Designing a minibinder for UPF0102 protein B4O97_16555

A tryptophan sits in a loop of our target, near a strand that carries a histidine and a tyrosine. The target is UPF0102 protein B4O97_16555 from Marispirochaeta, possibly one domain of it. Every structure and binding outcome here is a computed estimate, and none has been measured.

Target: MNRSQQGRSGEQEAACYLQNLGHDIVTRNYSARNGEIDLITSLDERLHFVEVKKWILPRENLEFSINRRKIHRIRRTAEDFLAKNSRFRNWEKQFDVVYISETDRCVHYIPQAFEGGAE

Starting binder: MRRRLLEALVVPVTPDDTVVIEHYRDDSGRYYAIIRIKGGPPRELFRPASPDVDLFDVAAEVRANREEILRALRQ

In silico complex, binder last:
């Protein structure tokens, strides 16, 4: 599998897993001035802003791979999405992380991995 | 009774079988883990779990006992 297919495969695996949980895919690879969000999904009038990460380090280092700067970019990009999509204005929002192993196809899903509010 | 998914781990245990491990808290405040075959029969193994259970330890146990676990999940 070449590099392009490997990246696509990881996001596809994450999307498939969430769809099996009942999520609808709202958009993929949403891009805005502030950054990008890998997957935006919906379930039960709740929006999920999902970051998909490679499984690259021992488990204790997974938390290290999502730094504060990246969290800020995801939050601001989510705000941009909500500003442009008023139908979701009154929906609950949450930020999830999915880790995908390229070598053994493991998926690790952490719903509400970080908060979207002030601070 | 509703349940809230806290964490999930999807792991291949054989070339043909993938297991899903999910950590839940229900409305009564109980914590438990569910083990099931991804896309397989709807049978689940339930076990009580602590609020801070390590799903990677559960996965290691599943892999170490994969024949027994898969047999139980298939009946």

The binder's first strand pairs with that target strand, with backbone hydrogen bonds from binder Ala8 to target Tyr109 and from binder Val10 to target Val107. Binder Phe56, on a helix, rests against the target's Trp55, Arg59 and His108. Each round mutates the baseline, our best binder so far.

Round 1. Is this binder improved by L9F/F56W? Prediction: it appears not; binding worsens. Binder position 9 trades the target's Trp55 for Cys106, position 56 trades His108 for Leu57, and binder Val11 loses its contact with Cys106. Two larger side chains may crowd this patch, though we cannot separate their effects.

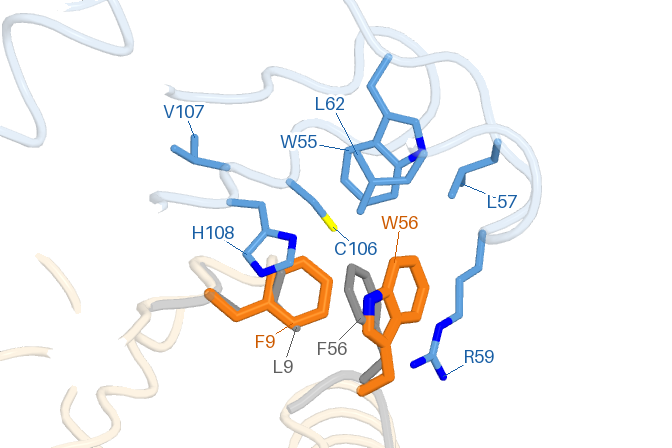
L9F/F56W near target Trp55, Arg59, Cys106 and His108, with old side chains gray, new ones orange and target residues blue. These views use one predicted model apiece and draw its polar contacts as dashes; only those that persist from model to model count as bonds in the text.

Round 2. Does L6M/V10R leave the binder binding better or worse than the baseline? Prediction: much worse. No reliable bound arrangement emerges. Binder Leu6 only grazes target Pro111, whereas Val10 nestles against the target's Tyr17 and Val107. A long, charged arginine plausibly suits that nonpolar spot poorly, but the methionine may contribute too.

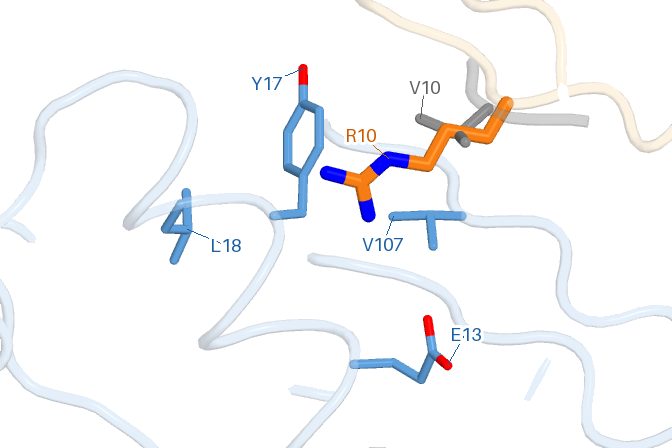
V10R, overlaid on the baseline pose, near target Glu13, Tyr17 and Val107.

Round 3. Would L5A/L6A tighten or loosen the grip on the target? Prediction: loosen it greatly. In the baseline, binder Leu5 leans on target Tyr109. The variant cannot be placed with confidence, perhaps because two alanines offer less nonpolar surface and favor a strand less than leucines do.

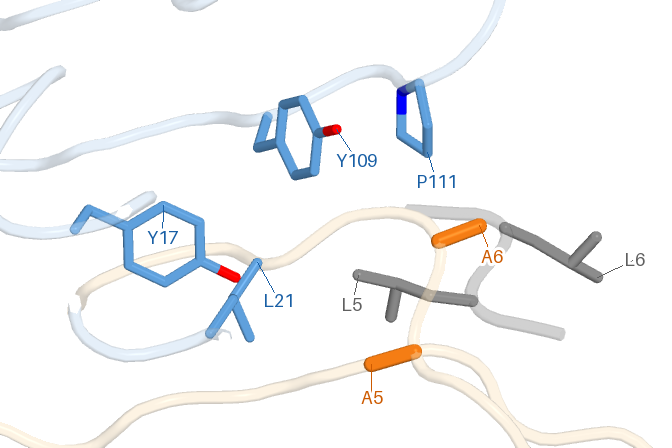
L5A/L6A, overlaid on the baseline pose, near target Tyr109 and Pro111.

Round 4. Do we improve the binder with E7D/A8L? Prediction: it seems not; binding weakens. Binder Glu7 both touches and hydrogen-bonds to target His108, and Ala8 lies against target Tyr17. The shorter aspartate might reach less well, or leucine might be too bulky, but the variant's position is too uncertain to tell.

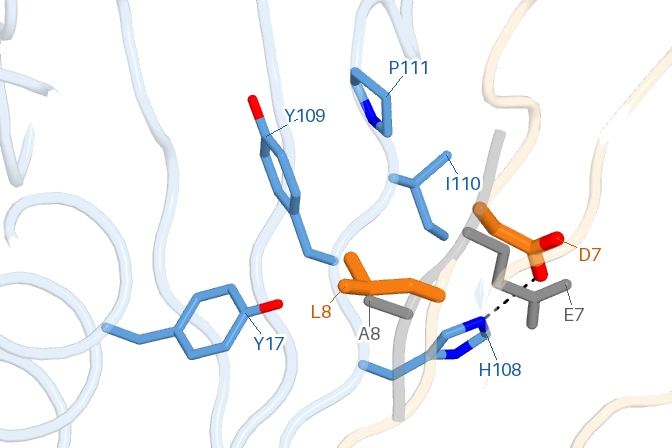
E7D/A8L near target Tyr17, His108 and Tyr109.

Round 5. Is binding better or worse with L6Y? Prediction: worse. The binder no longer settles into a trustworthy pose. Leu6's faint contact with target Pro111 does not explain this, so even a residue at the margin may matter.

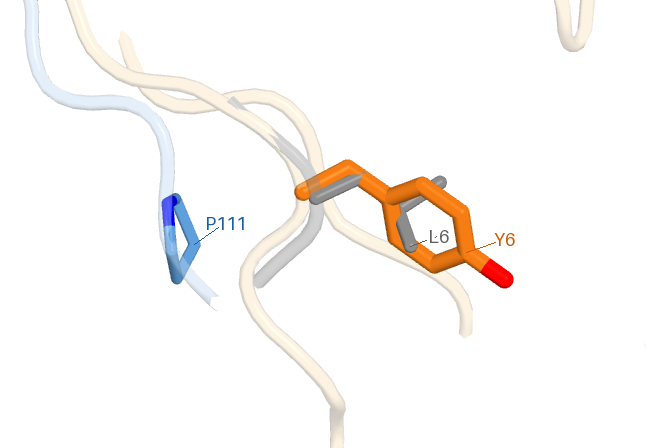
L6Y beside target Pro111.

Round 6. Would F56V tighten or loosen the hold? Prediction: loosen it considerably. Phenylalanine's flat ring spans the target's Trp55, Arg59 and His108, and without it no convincing complex forms. Valine is nonpolar too, but probably too short to bridge them.

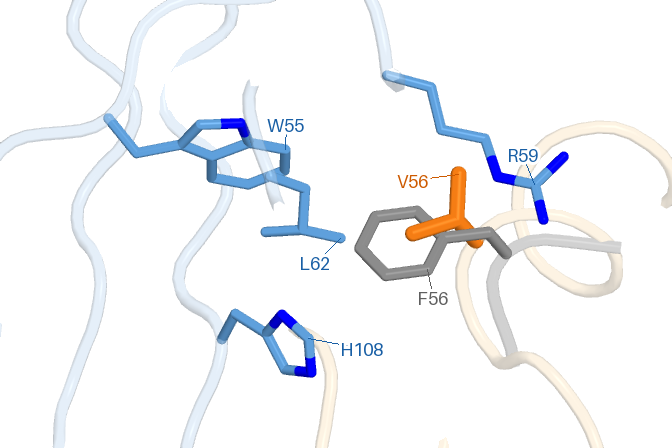
F56V near target Trp55, Arg59 and His108.

Round 7. Is the binder improved by R4I/L6E? Prediction: it appears not; binding worsens sharply. Isoleucine's side chain cannot make binder Arg4's hydrogen bond to target Gln112, and glutamate puts a charge near target Pro111. Either could matter, and the unresolved pose leaves that open.

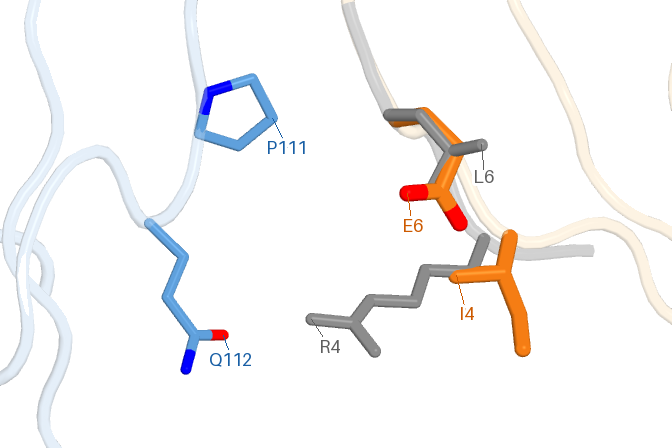
R4I/L6E, overlaid on the baseline pose, near target Pro111 and Gln112.

Round 8. How does E7I/P12A compare with the baseline, better or worse? Prediction: far worse. Isoleucine has no polar group to offer target His108, and alanine removes the proline ring that rests on the target's Asp104 and Arg105. Both losses are plausible causes, though we have no dependable structure to inspect.

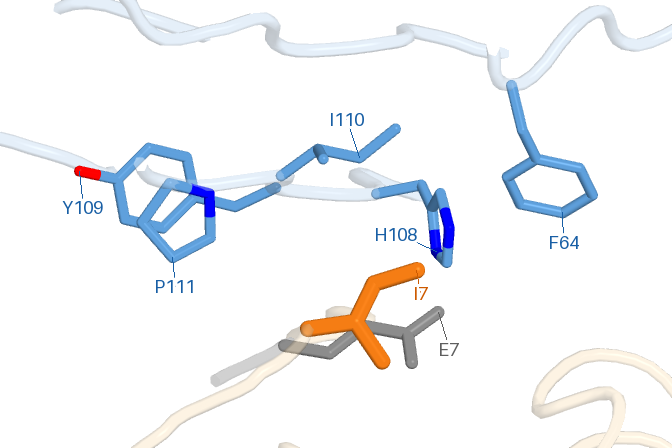
E7I near target His108, Tyr109 and Ile110.

Round 9. Would A8G/A72R tighten or loosen the grip? Prediction: tighten it. Binder Gly8 gives up alanine's contact with target Tyr17 but keeps the backbone bond to Tyr109. Binder position 72, on the helix, has no lasting target contact before or after. Removing a methyl group may let the strands sit more comfortably, but an indirect effect of the arginine is also possible. Both mutations enter the baseline.

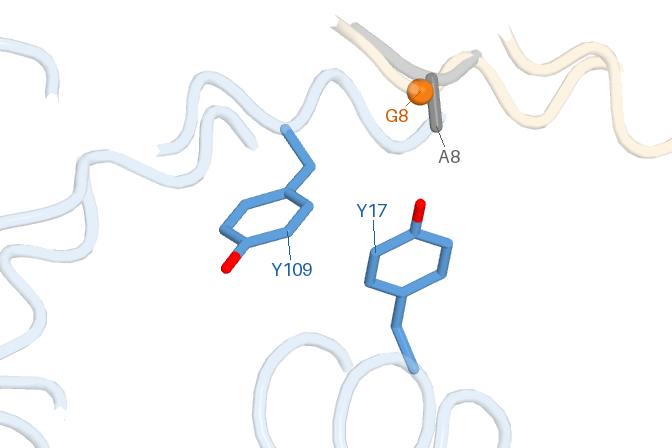
A8G beside target Tyr17 and Tyr109.

Round 10. Does D54S improve the binder? Prediction: it appears so. Binder Asp54, in a loop, forms a salt bridge with target Arg59, while serine merely brushes target Glu60. Why would losing a salt bridge help? Such pairs often gain little in water, and dropping a negative charge near Glu60 may ease repulsion. Ser54 is carried forward.

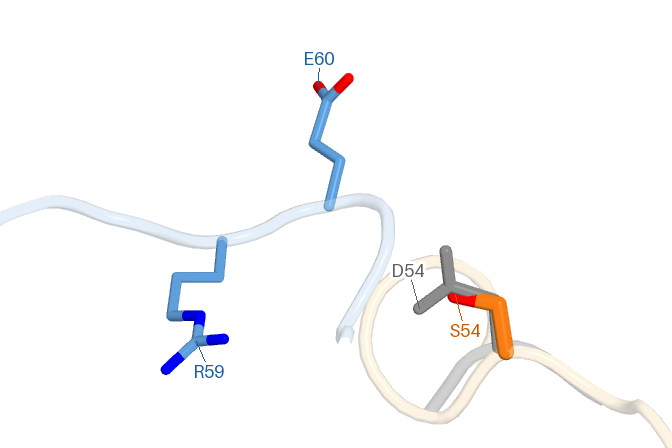
D54S near target Arg59 and Glu60.

Round 11. Does G8R/V10I leave binding better or worse? Prediction: much worse. Both binder positions make backbone bonds to the target strand, and the variant finds no credible pose. Arginine adds bulk and charge near target Tyr17, while isoleucine adds a carbon where valine already fits. Crowding is a reasonable guess.

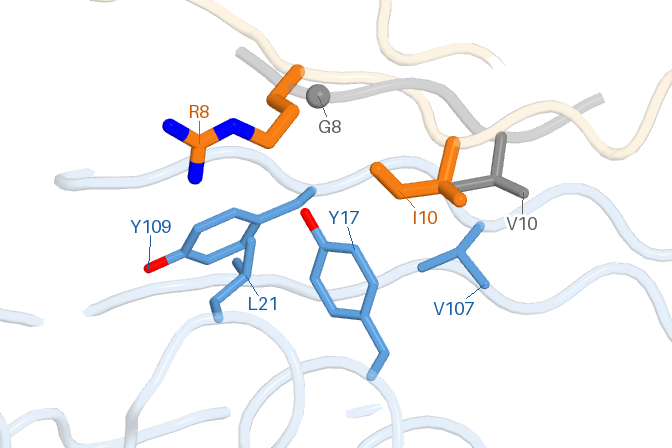
G8R/V10I near target Tyr17, Val107 and Tyr109.

Round 12. Would G8M/P15E tighten or loosen the hold? Prediction: loosen it. Binder Met8 keeps the backbone bond and adds packing against the target's Tyr17, Leu21 and Tyr109, so more contact is no guarantee of a gain. Binder position 15 stays clear of steady contact either way. Methionine may strain the fit, or losing proline may make the binder's loop floppier.

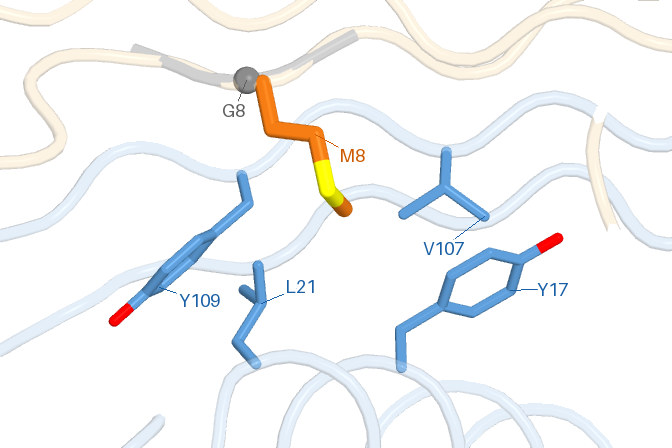
G8M near target Tyr17, Leu21 and Tyr109.

Round 13. Is this binder improved by F56H? Prediction: it appears not; binding is far weaker. Binder Phe56 now touches the target's Trp55, Arg59, Glu60 and His108. Histidine keeps the Arg59 contact and hydrogen-bonds to His108, but loses the other packing. Taken with valine, this suggests the spot needs a broad nonpolar ring.

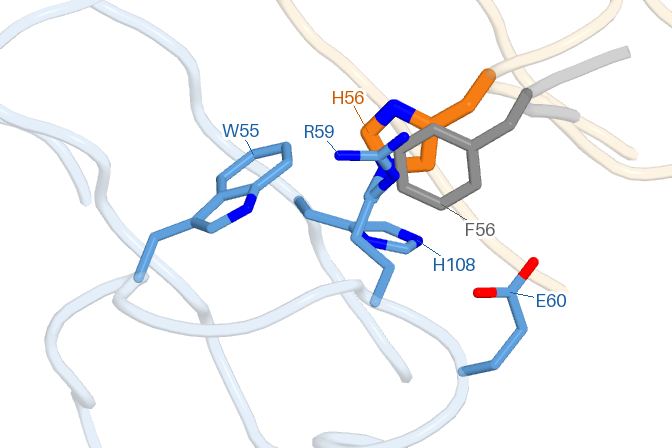
F56H near target Trp55, Arg59, Glu60 and His108.

Round 14. Is binding better or worse with V11I/K38L? Prediction: better. Binder Ile11 keeps valine's contact with target Cys106. In a binder loop, Leu38 exchanges lysine's salt bridge to target Glu13 for packing against Asn20. Elsewhere, binder Pro12 reaches Cys106, while binder Val20 packs against target Tyr17 and binder Glu22 hydrogen-bonds to it. The binder's sheet seems to settle closer to the target helix, though neither mutation can claim sole credit. We keep both.

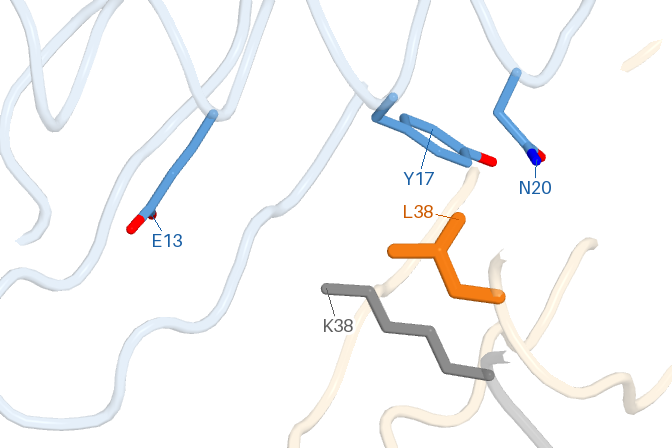
K38L near target Glu13, Tyr17 and Asn20.

Round 15. Would L9V/E22H tighten or loosen the grip? Prediction: loosen it greatly. Valine may fall short of the target's Trp55 and His108, which binder Leu9 reaches, and histidine may not reproduce Glu22's hydrogen bond to target Tyr17. With the pose in doubt, these remain inferences.

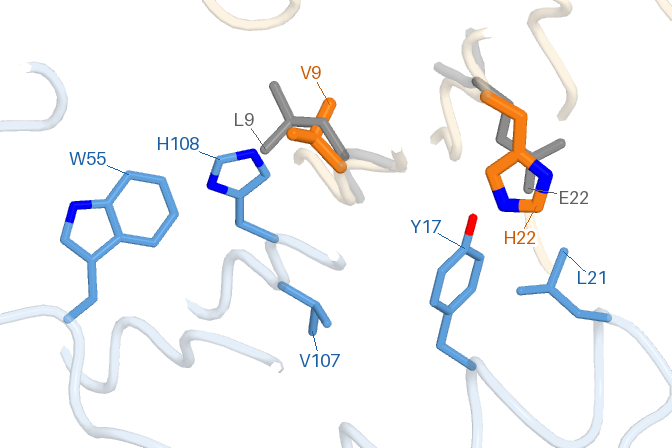
L9V/E22H, overlaid on the baseline pose, near target Tyr17, Trp55 and His108.

Round 16. Do we improve the binder with E7N? Prediction: it appears not; binding is about the same. Binder Asn7 still hydrogen-bonds to target His108 but no longer packs against it, and binder Leu9 loses touch with target Trp55. The hydrogen bond apparently matters more than the negative charge. The baseline retains Glu7.

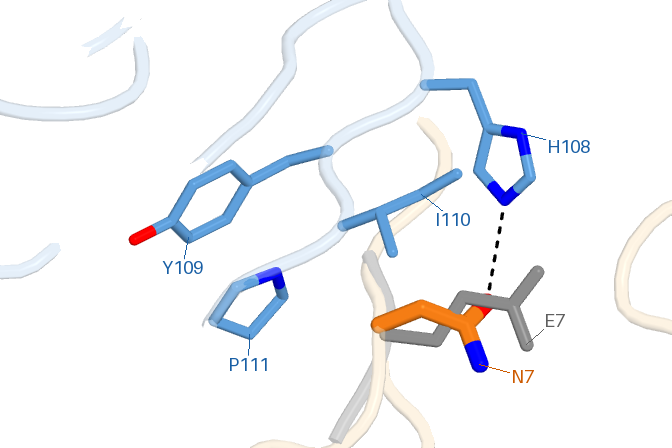
E7N near target His108, Tyr109 and Ile110.

The best design is therefore the one from round 14, carrying A8G/V11I/K38L/D54S/A72R. It is predicted to bind far better than the starting binder, with a confidently modelled interface.

Final binder: MRRRLLEGLVIPVTPDDTVVIEHYRDDSGRYYAIIRILGGPPRELFRPASPDVSLFDVAAEVRANREEILRRLRQ

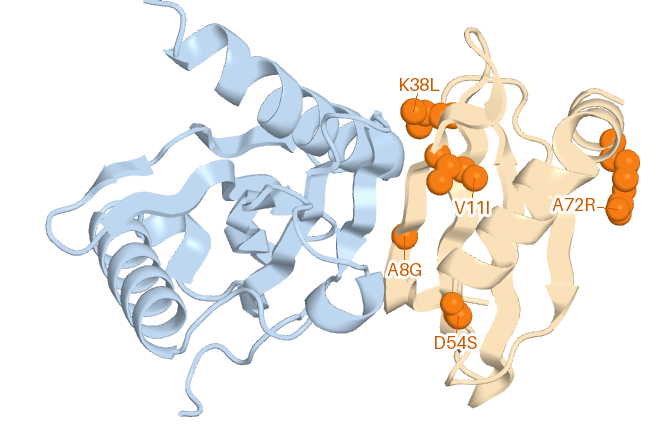
The final complex, with the target pale blue, the binder pale orange and side chains that differ from the start as orange spheres.

What does this target want? The predictions favor a binder strand paired with the target's Val107 and Tyr109, with a very small residue at binder position 8 and valine at 10. Along that strand, they favor leucines at 5, 6 and 9, isoleucine and proline at 11 and 12 against target Cys106, and hydrogen-bonding side chains at 4 and 7 for target Gln112 and His108. Against the target helix, the favored design places Val20 and Glu22 on Tyr17, and Arg36 and Leu38 on Asn20. Many of these preferences rest on paired mutations or on contacts alone, so they are tentative.

The clearest predicted preferences come from single mutations: phenylalanine at binder position 56 against the target's Trp55, Arg59 and His108, serine over aspartate at 54, and leucine over tyrosine at 6. The predictions argue against a small or polar side chain at 56 and, less firmly, against bulk at 8 and 10. They also caution against valuing a salt bridge or an extra contact for its own sake.